# Fitting a minibinder to a Nudix hydrolase domain

The binder covers a surface of mixed character on a Nudix hydrolase domain-containing protein from Gammaproteobacteria: an exposed loop, a patch of glycine-rich strands, and neighbouring helices bearing charged side chains. The binder has 66 residues and three helices.

Target sequence: MTEFSGCKLALILNGKLLVYKRDFSDSIPFSGMYDLPGGGREGEESPVECVLRELEEEFGLQVSEERLSYCEKYALSSGSYGYFYAAKICEEELNMISFGNEGVSWQMMSIHDYLSKTDSIPHLKERIHKYLERAL

Starting binder: RRREEEEIEFMLGEFTPEGAARFLREQLAIARRSLRDGDLEEAREALRIALNFLRFYRRAYPELFQ

A model of the two together, with the target as the first chain:
């Protein structure tokens, strides 16, 4: 029923984002750029199921859906949709990260730094800007 | 493979043709500015990013590259 192609998640602690650097491979899009947890839809999963599955696969974190405090549905040029979520993360969860083999490294990067870097994925900067304005 | 193709469609689906052109122009501007400033590594990275984007955008929307 829900039409969507993928999801991304801004996990935030003290003004920093959980980010990872994509591999420097010619076989993947946005190689070597800074990305957020998330990815493409698999099977019949819902957007929430998709984003939480990707988080567990990429970072080994199990986060309940009640933790998601923000959701933006947006249209893709394909006619499908994407979902952008945000949640707070705690120090205990950061200590439990088990980073997968898909990526160079992960880090908690300040939101300001992520938005200013030329090697951050550009449409994610737009999603983050919209998220930051939601407090109003 | 099916998973890989869905992720490519998702990530490249963020870009209209106009958005893709704007992103590429921005990378070229960074490269030009970096060369002017003598930062060869920054210039190389901007060009690498642009070429990687074009490769995958063409795969996702081949009809735009006739």
């Amino acid at each position: 029923m829900t039409e969507f192609s993928g999801c991304k998640l801004a996990l935030i602690l003290n003004g920093k984002l959980l980010v990872y650097k994509r591999d420097f491979s010619d076989s993947i899009p946005f190689s070597g750029m800074y990305d957020l947890p998330g990815g493409g839809r698999e099977g019949e999963e819902s957007p929430v199921e998709c984003v939480l599955r990707e988080l567990e696969e990429e970072f080994g974190l199990q986060v309940s859906e009640e933790r998601l405090s923000y959701c933006e549905k947006y249209a893709l040029s394909s006619g499908s949709y994407g979902y952008f979520y945000a949640a707070k993360i705690c120090e205990e969860e950061l200590n439990m990260i088990s980073f997968g083999n898909e990526g160079v490294s992960w880090q908690m990067m300040s939101i300001h730094d992520y938005l200013s870097k030329t090697d951050s994925i550009p449409h994610l900067k737009e999603r983050i800007h919209k998220y930051l304005e939601r407090a109003l | 493979r099916r998973r890989e193709e869905e992720e490519i469609e998702f990530m490249l689906g963020e870009f209209t043709p106009e958005g893709a052109a704007r992103f590429l122009r921005e990378q070229l501007a960074i490269a030009r500015r970096s060369l002017r400033d003598g930062d060869l590594e920054e210039a190389r990275e901007a060009l690498r990013i642009a070429l990687n984007f074009l490769r995958f955008y063409r795969r996702a929307y081949p009809e735009l590259f006739q």

All structures here are computed, and each edit's effect is deduced from how a model rates the predicted interface, without any measurement. Each step edits the current lead and is compared with it. Edited residues belong to the binder, and target residues are marked as such.

## Position 15 and the face of helix 3

Problem 1. What happens with leucine in place of Phe15, in the loop after helix 1, and glutamine in place of Asn52, in helix 3?

Solution. The pair is predicted to impair binding. Phe15 rests against target Phe30 and Pro122, whereas leucine only grazes Phe30. Gln52 still hydrogen-bonds to target Ser31 but loses asparagine's bonds to the backbone of target Ile28 and Phe30, perhaps because it is too long.

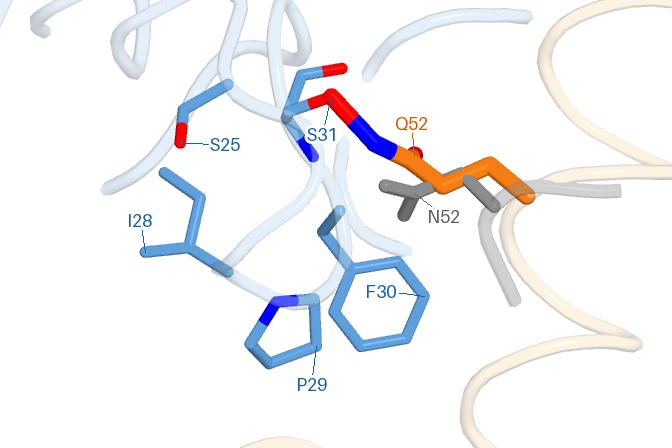
Glutamine in place of Asn52 near target Ile28, Phe30 and Ser31, with the old side chain gray, the new one orange and target residues blue. Throughout, dashed lines are the polar contacts of just the one model drawn; only those that persist from model to model count as bonds in the text.

Problem 2. What about histidine in place of Met11 in helix 1, tyrosine in place of Phe15, and glutamine in place of Phe56 in helix 3?

Solution. Together they are predicted to impair binding severely. Met11 normally touches target Arg22 and Phe30, and Phe56 covers the target loop from Asp26 to Pro29. The variant cannot be placed reliably, so its contacts offer no explanation.

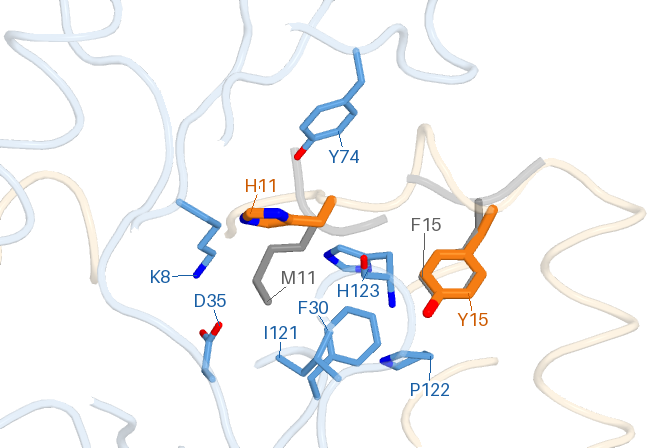
Histidine in place of Met11 and tyrosine in place of Phe15, overlaid on the earlier pose near target Phe30 and His123.

Problem 3. Suppose we put glutamine in place of Phe15 and, in helix 3, glutamine in place of Arg48 and leucine in place of Phe53?

Solution. This is predicted to impair binding greatly. Gln15 keeps only a backbone bond to target Ser77, Gln48 loses arginine's hydrogen bonds to target Ser31, and Leu53 scarcely reaches target Phe30. Removing two rings from around Phe30 plausibly contributes.

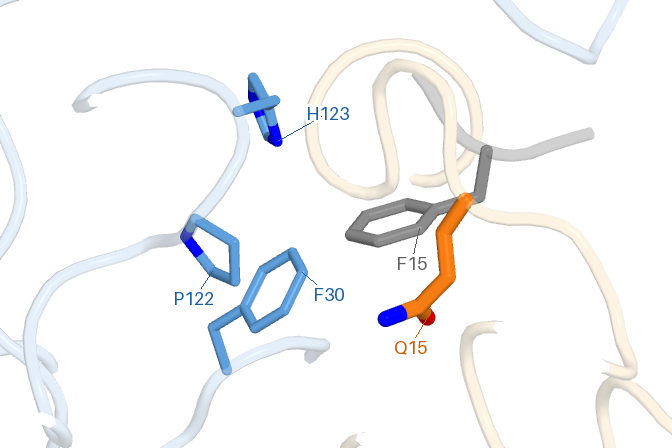
Glutamine in place of Phe15, beside target Phe30, Pro122 and His123.

Problem 4. How does helix 3 fare with leucine in place of both Ile49 and Phe56?

Solution. The change is predicted to impair binding. Leu49 stays against target Met33 but trades Asp119 for Phe30. Leu56 retains target Ile28 and Pro29 while losing Asp26 and Ser27, suggesting that a broad ring covers this loop better.

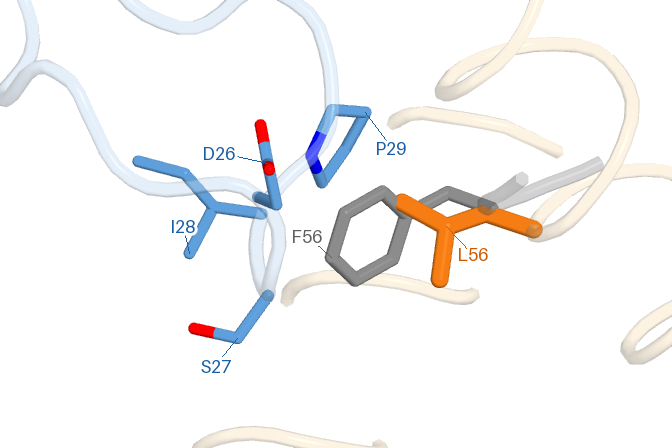
Leucine in place of Phe56, along target Asp26 to Pro29.

Problem 5. And with threonine in place of Ile49, tryptophan in place of Asn52, and histidine in place of Phe56?

Solution. These edits are predicted to impair binding sharply, and no trustworthy pose emerges. Two nonpolar contacts become more polar while a bulky ring replaces a small hydrogen-bonding group, but the cause remains uncertain.

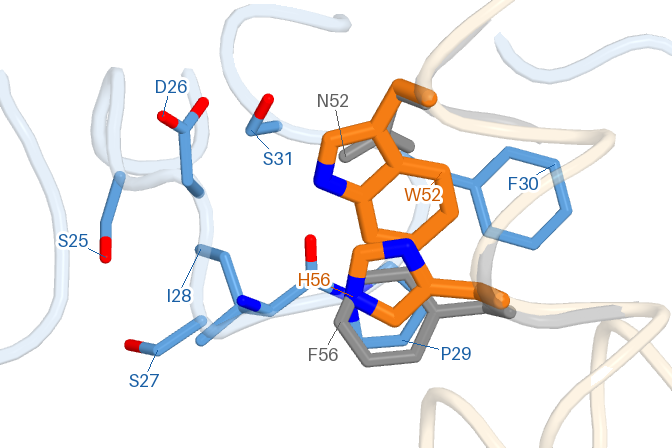
Tryptophan in place of Asn52 and histidine in place of Phe56, overlaid on the earlier pose along target Ser25 to Ser31.

## The tail and helix 1

Problem 6. What follows from phenylalanine in place of Tyr61, in the tail after helix 3?

Solution. This single edit is predicted to improve binding, and the variant becomes the current lead. Tyrosine's hydrogen bond to target Ser77 disappears, and phenylalanine merely brushes Ser77 and Ser78. That bond is evidently dispensable, though the contacts do not explain the gain.

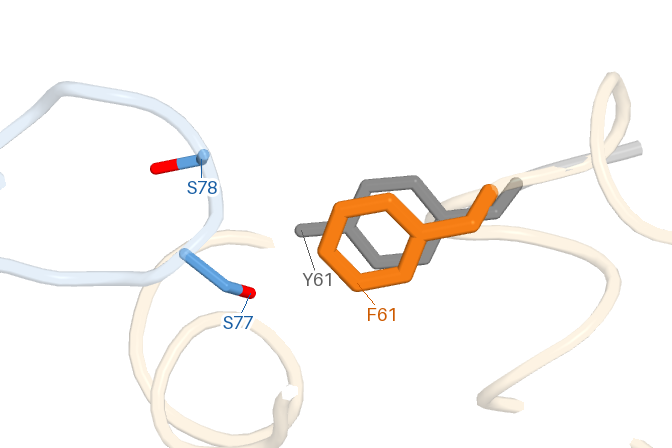
Phenylalanine in place of Tyr61, near target Ser77 and Ser78.

Problem 7. What if helix 1 takes arginine in place of Glu6, methionine in place of Leu12, and serine in place of Gly13?

Solution. The trio is predicted to improve binding, and all three join the current lead. Glu6 hardly meets the target, while the longer arginine hydrogen-bonds to the backbone of target Arg41. Met12 keeps target Phe30 but releases Pro29. Ser13 preserves glycine's backbone bonds to target Ser77 and adds contact with Leu76. No edit can be credited alone.

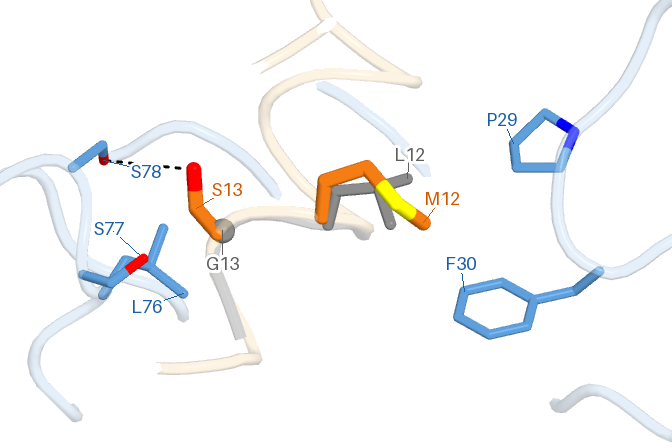
Serine in place of Gly13 and methionine in place of Leu12, with target Phe30, Leu76 and Ser77.

## Around target Phe30

Problem 8. Does tyrosine in place of Phe53 make a difference?

Solution. It is predicted to leave binding about the same, so the current lead stays. Either ring lies against target Phe30, and the added hydroxyl finds no hydrogen-bonding partner on the target.

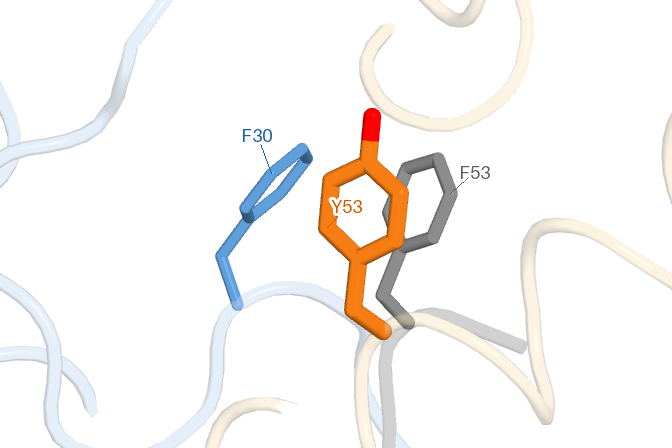
Tyrosine in place of Phe53, beside target Phe30.

Problem 9. What of phenylalanine in place of Met12, valine in place of Phe53, and methionine in place of Arg55 in helix 3?

Solution. The set is predicted to impair binding greatly. Phe12 and Val53 both still touch target Phe30, and Phe12 adds Pro29, but Met55 loses arginine's hydrogen bond to the backbone of target Asp26. The smaller valine might also weaken the binder's own core; the contacts alone hardly explain so large a drop.

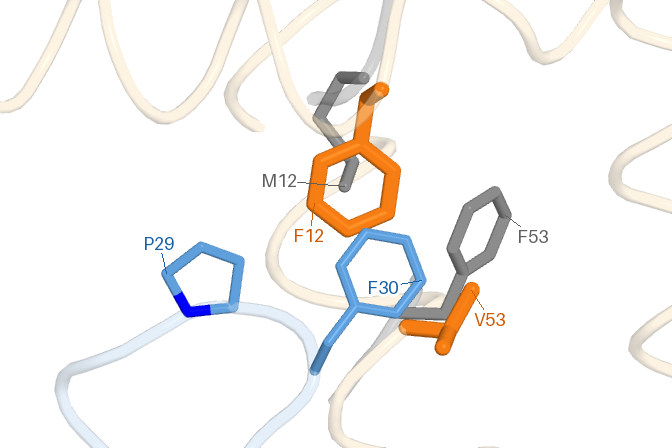
Phenylalanine in place of Met12 and valine in place of Phe53, with target Pro29 and Phe30.

## The polar positions of helices 1 and 3

Problem 10. What comes of alanine in place of Glu14 in helix 1, with lysine in place of Glu45 and proline in place of Asn52 in helix 3?

Solution. This combination is predicted to impair binding severely. Ala14 keeps contact with target His123 but loses glutamate's hydrogen bond to Tyr74 and salt bridge to Arg127. Lys45 gains a salt bridge to target Asp119. Proline cannot donate Asn52's hydrogen bonds and may distort the helix; binder Arg48 also lets go of target Ser31.

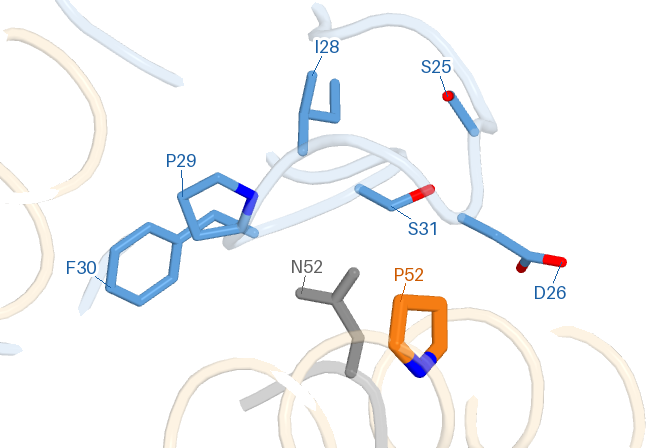
Proline in place of Asn52, near target Asp26, Ile28, Phe30 and Ser31.

Problem 11. What if alanine in place of Glu14 comes instead with lysine in place of Arg3, early in helix 1?

Solution. Predicted binding is essentially unchanged, and neither edit is kept. Lys3 holds the salt bridge to target Glu42 but drops the one to Glu57, and Ala14 sheds the same bonds as before. Glu14 thus seems less important than it looks, pointing to Pro52 or Lys45 in the previous step.

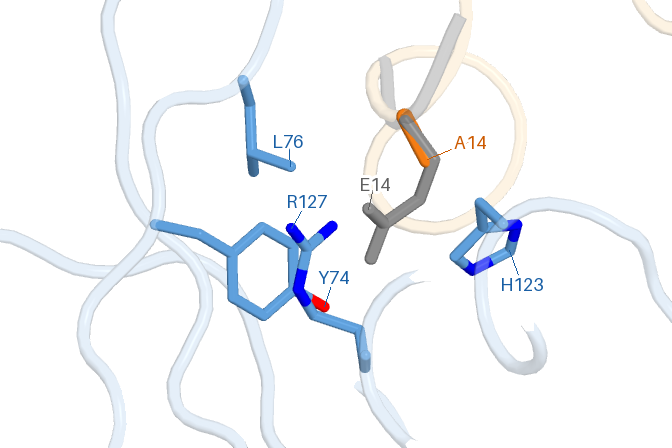
Alanine in place of Glu14, with target Tyr74, Leu76, His123 and Arg127.

Problem 12. Do aspartate in place of Glu7, in helix 1, and lysine in place of Arg48 matter?

Solution. They are predicted to impair binding, although both preserve charge. Glu7 only skims the target; Asp7 bonds to the backbone of target Gly40 but sits near the like charge of Glu54. Lys48 pairs with target Asp26, abandoning Phe24 and Ser31. Arginine's flat, multi-donor tip may suit that spot better.

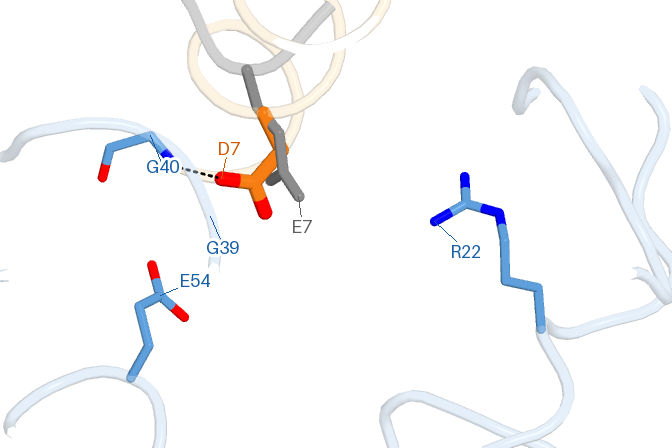
Aspartate in place of Glu7, near target Gly39, Gly40 and Glu54.

Problem 13. How about aspartate in place of Glu14, proline in place of Glu45, and aspartate in place of Arg48?

Solution. A large loss of binding is predicted. Asp14 keeps the salt bridge to target Arg127, though not the bond to Tyr74. Neither Pro45 nor Asp48 holds any stable target contact. Since even alanine seems tolerated at 14, the lost arginine and the helix proline are likelier causes.

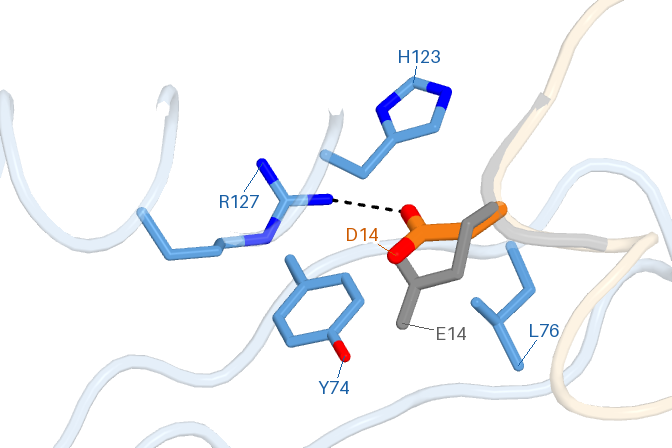
Aspartate in place of Glu14, with target Tyr74, His123 and Arg127.

## Helix 1 and the loop that follows

Problem 14. What results from asparagine in place of Met11 with tyrosine in place of Phe15?

Solution. The two are predicted to improve binding, and both enter the current lead. Asn11 stays beside target Phe30, exchanging Arg22 for Pro29. Tyr15 keeps a ring against Phe30 and gains hydrogen bonds to the side chain and backbone of target His123. Those bonds are a plausible cause, but neither edit is tested alone. Tyrosine also appears in step 2, so its companions there may be responsible for that loss.

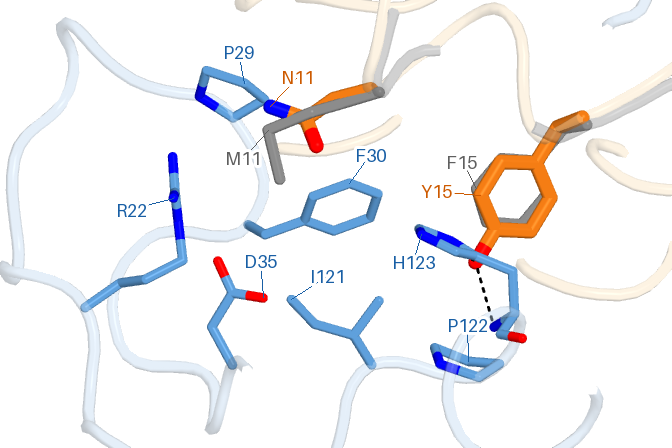
Tyrosine in place of Phe15 and asparagine in place of Met11, with target Pro29, Phe30 and His123.

Problem 15. What happens with tyrosine in place of Phe10 in helix 1, glutamine in place of Tyr15, and threonine in place of Asn52?

Solution. They are predicted to impair binding greatly. Tyr10 loses target Cys7 and Leu76 while gaining Gly40. Gln15 still hydrogen-bonds to target His123 but leaves Phe30, and Thr52 makes none of asparagine's bonds to the target loop. Any of these could contribute.

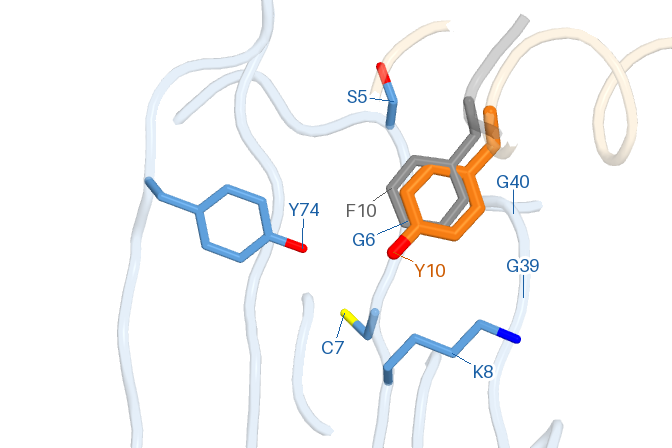
Tyrosine in place of Phe10, among target Ser5, Gly6, Cys7, Gly39 and Gly40.

Problem 16. And methionine in place of Glu7 with leucine in place of Tyr15?

Solution. Here the edits are predicted to impair binding. In the current lead Glu7 bonds to the backbone of target Gly40, whereas methionine finds no lasting partner. Leu15 touches target His123 without hydrogen-bonding to it and loses Phe30, again suggesting that position 15 suits a ring.

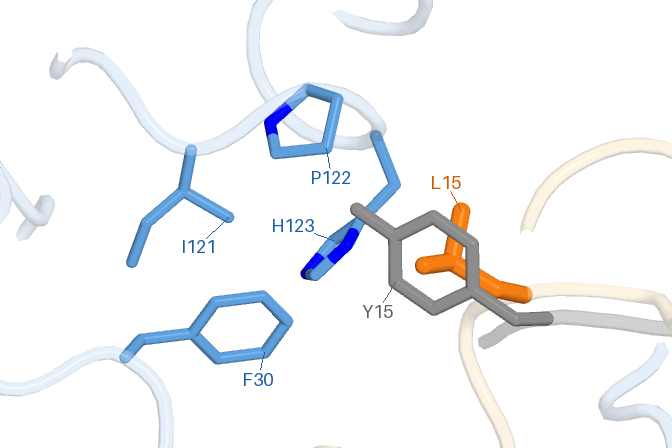
Leucine in place of Tyr15, near target Phe30, Pro122 and His123.

Problem 17. What about glutamine in place of Phe10, methionine in place of Glu14, and aspartate in place of Arg55?

Solution. This variant is predicted to impair binding sharply. Phe10 spreads over target Ser5 to Cys7, Gly39 and Leu76, while glutamine reaches only Gly40. Met14 keeps target Leu76 and His123 but loses the polar bonds, and Asp55 gives up arginine's faint contact with target Asp26. The missing ring is a likely contributor, since glycines expose flat backbone for it to cover.

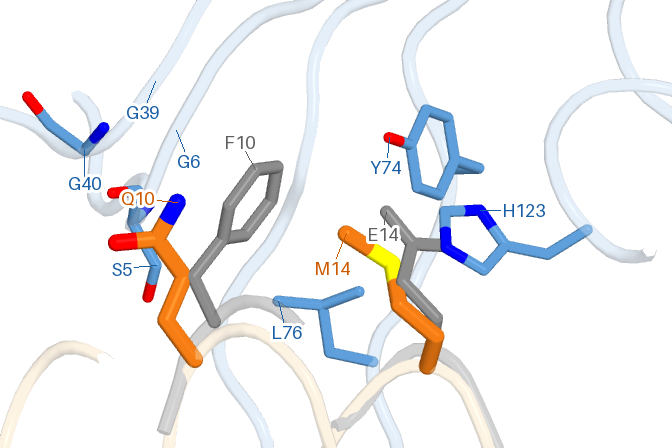
Glutamine in place of Phe10 and methionine in place of Glu14, with target Gly6, Gly39, Leu76 and His123.

## The whole interface

The best design comes from step 14 and carries Arg6, Asn11, Met12, Ser13, Tyr15 and Phe61. It is predicted to bind far better than the start, with a confidently modelled interface.

Final binder: RRREEREIEFNMSEYTPEGAARFLREQLAIARRSLRDGDLEEAREALRIALNFLRFYRRAFPELFQ

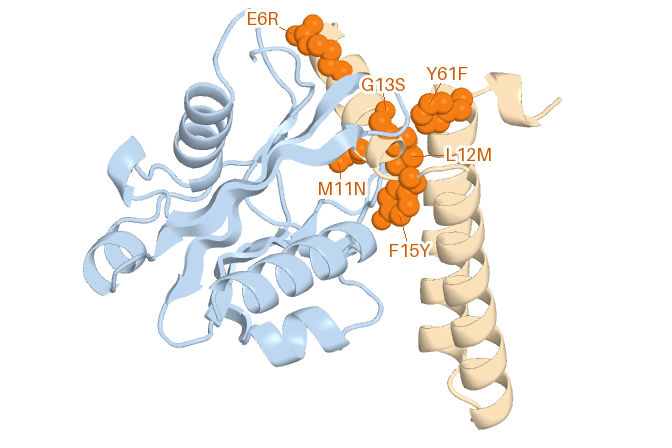
The final complex, with the target pale blue, the binder pale orange and side chains that differ from the start as orange spheres.

What does this target want? The predictions favor a largely aromatic shell around target Phe30, with tyrosine at binder position 15 also bonding to target His123, and phenylalanine or tyrosine at 53. They favor phenylalanine at 10 over the target's glycine-rich strands, at 56 along its exposed loop, and at 61 in the tail. Asn52 and Arg48 supply that loop's hydrogen bonds, Ile49 covers target Met33, and the backbone at 13 and 15 holds target Ser77. Positions 3 and 14 appear more forgiving.

The predictions disfavor swapping the rings at 10, 15, 53 and 56 for smaller side chains, replacing Arg48 or Asn52 even conservatively, and putting proline in helix 3. Most of these preferences are inferred from edits made in groups, and all await experiment.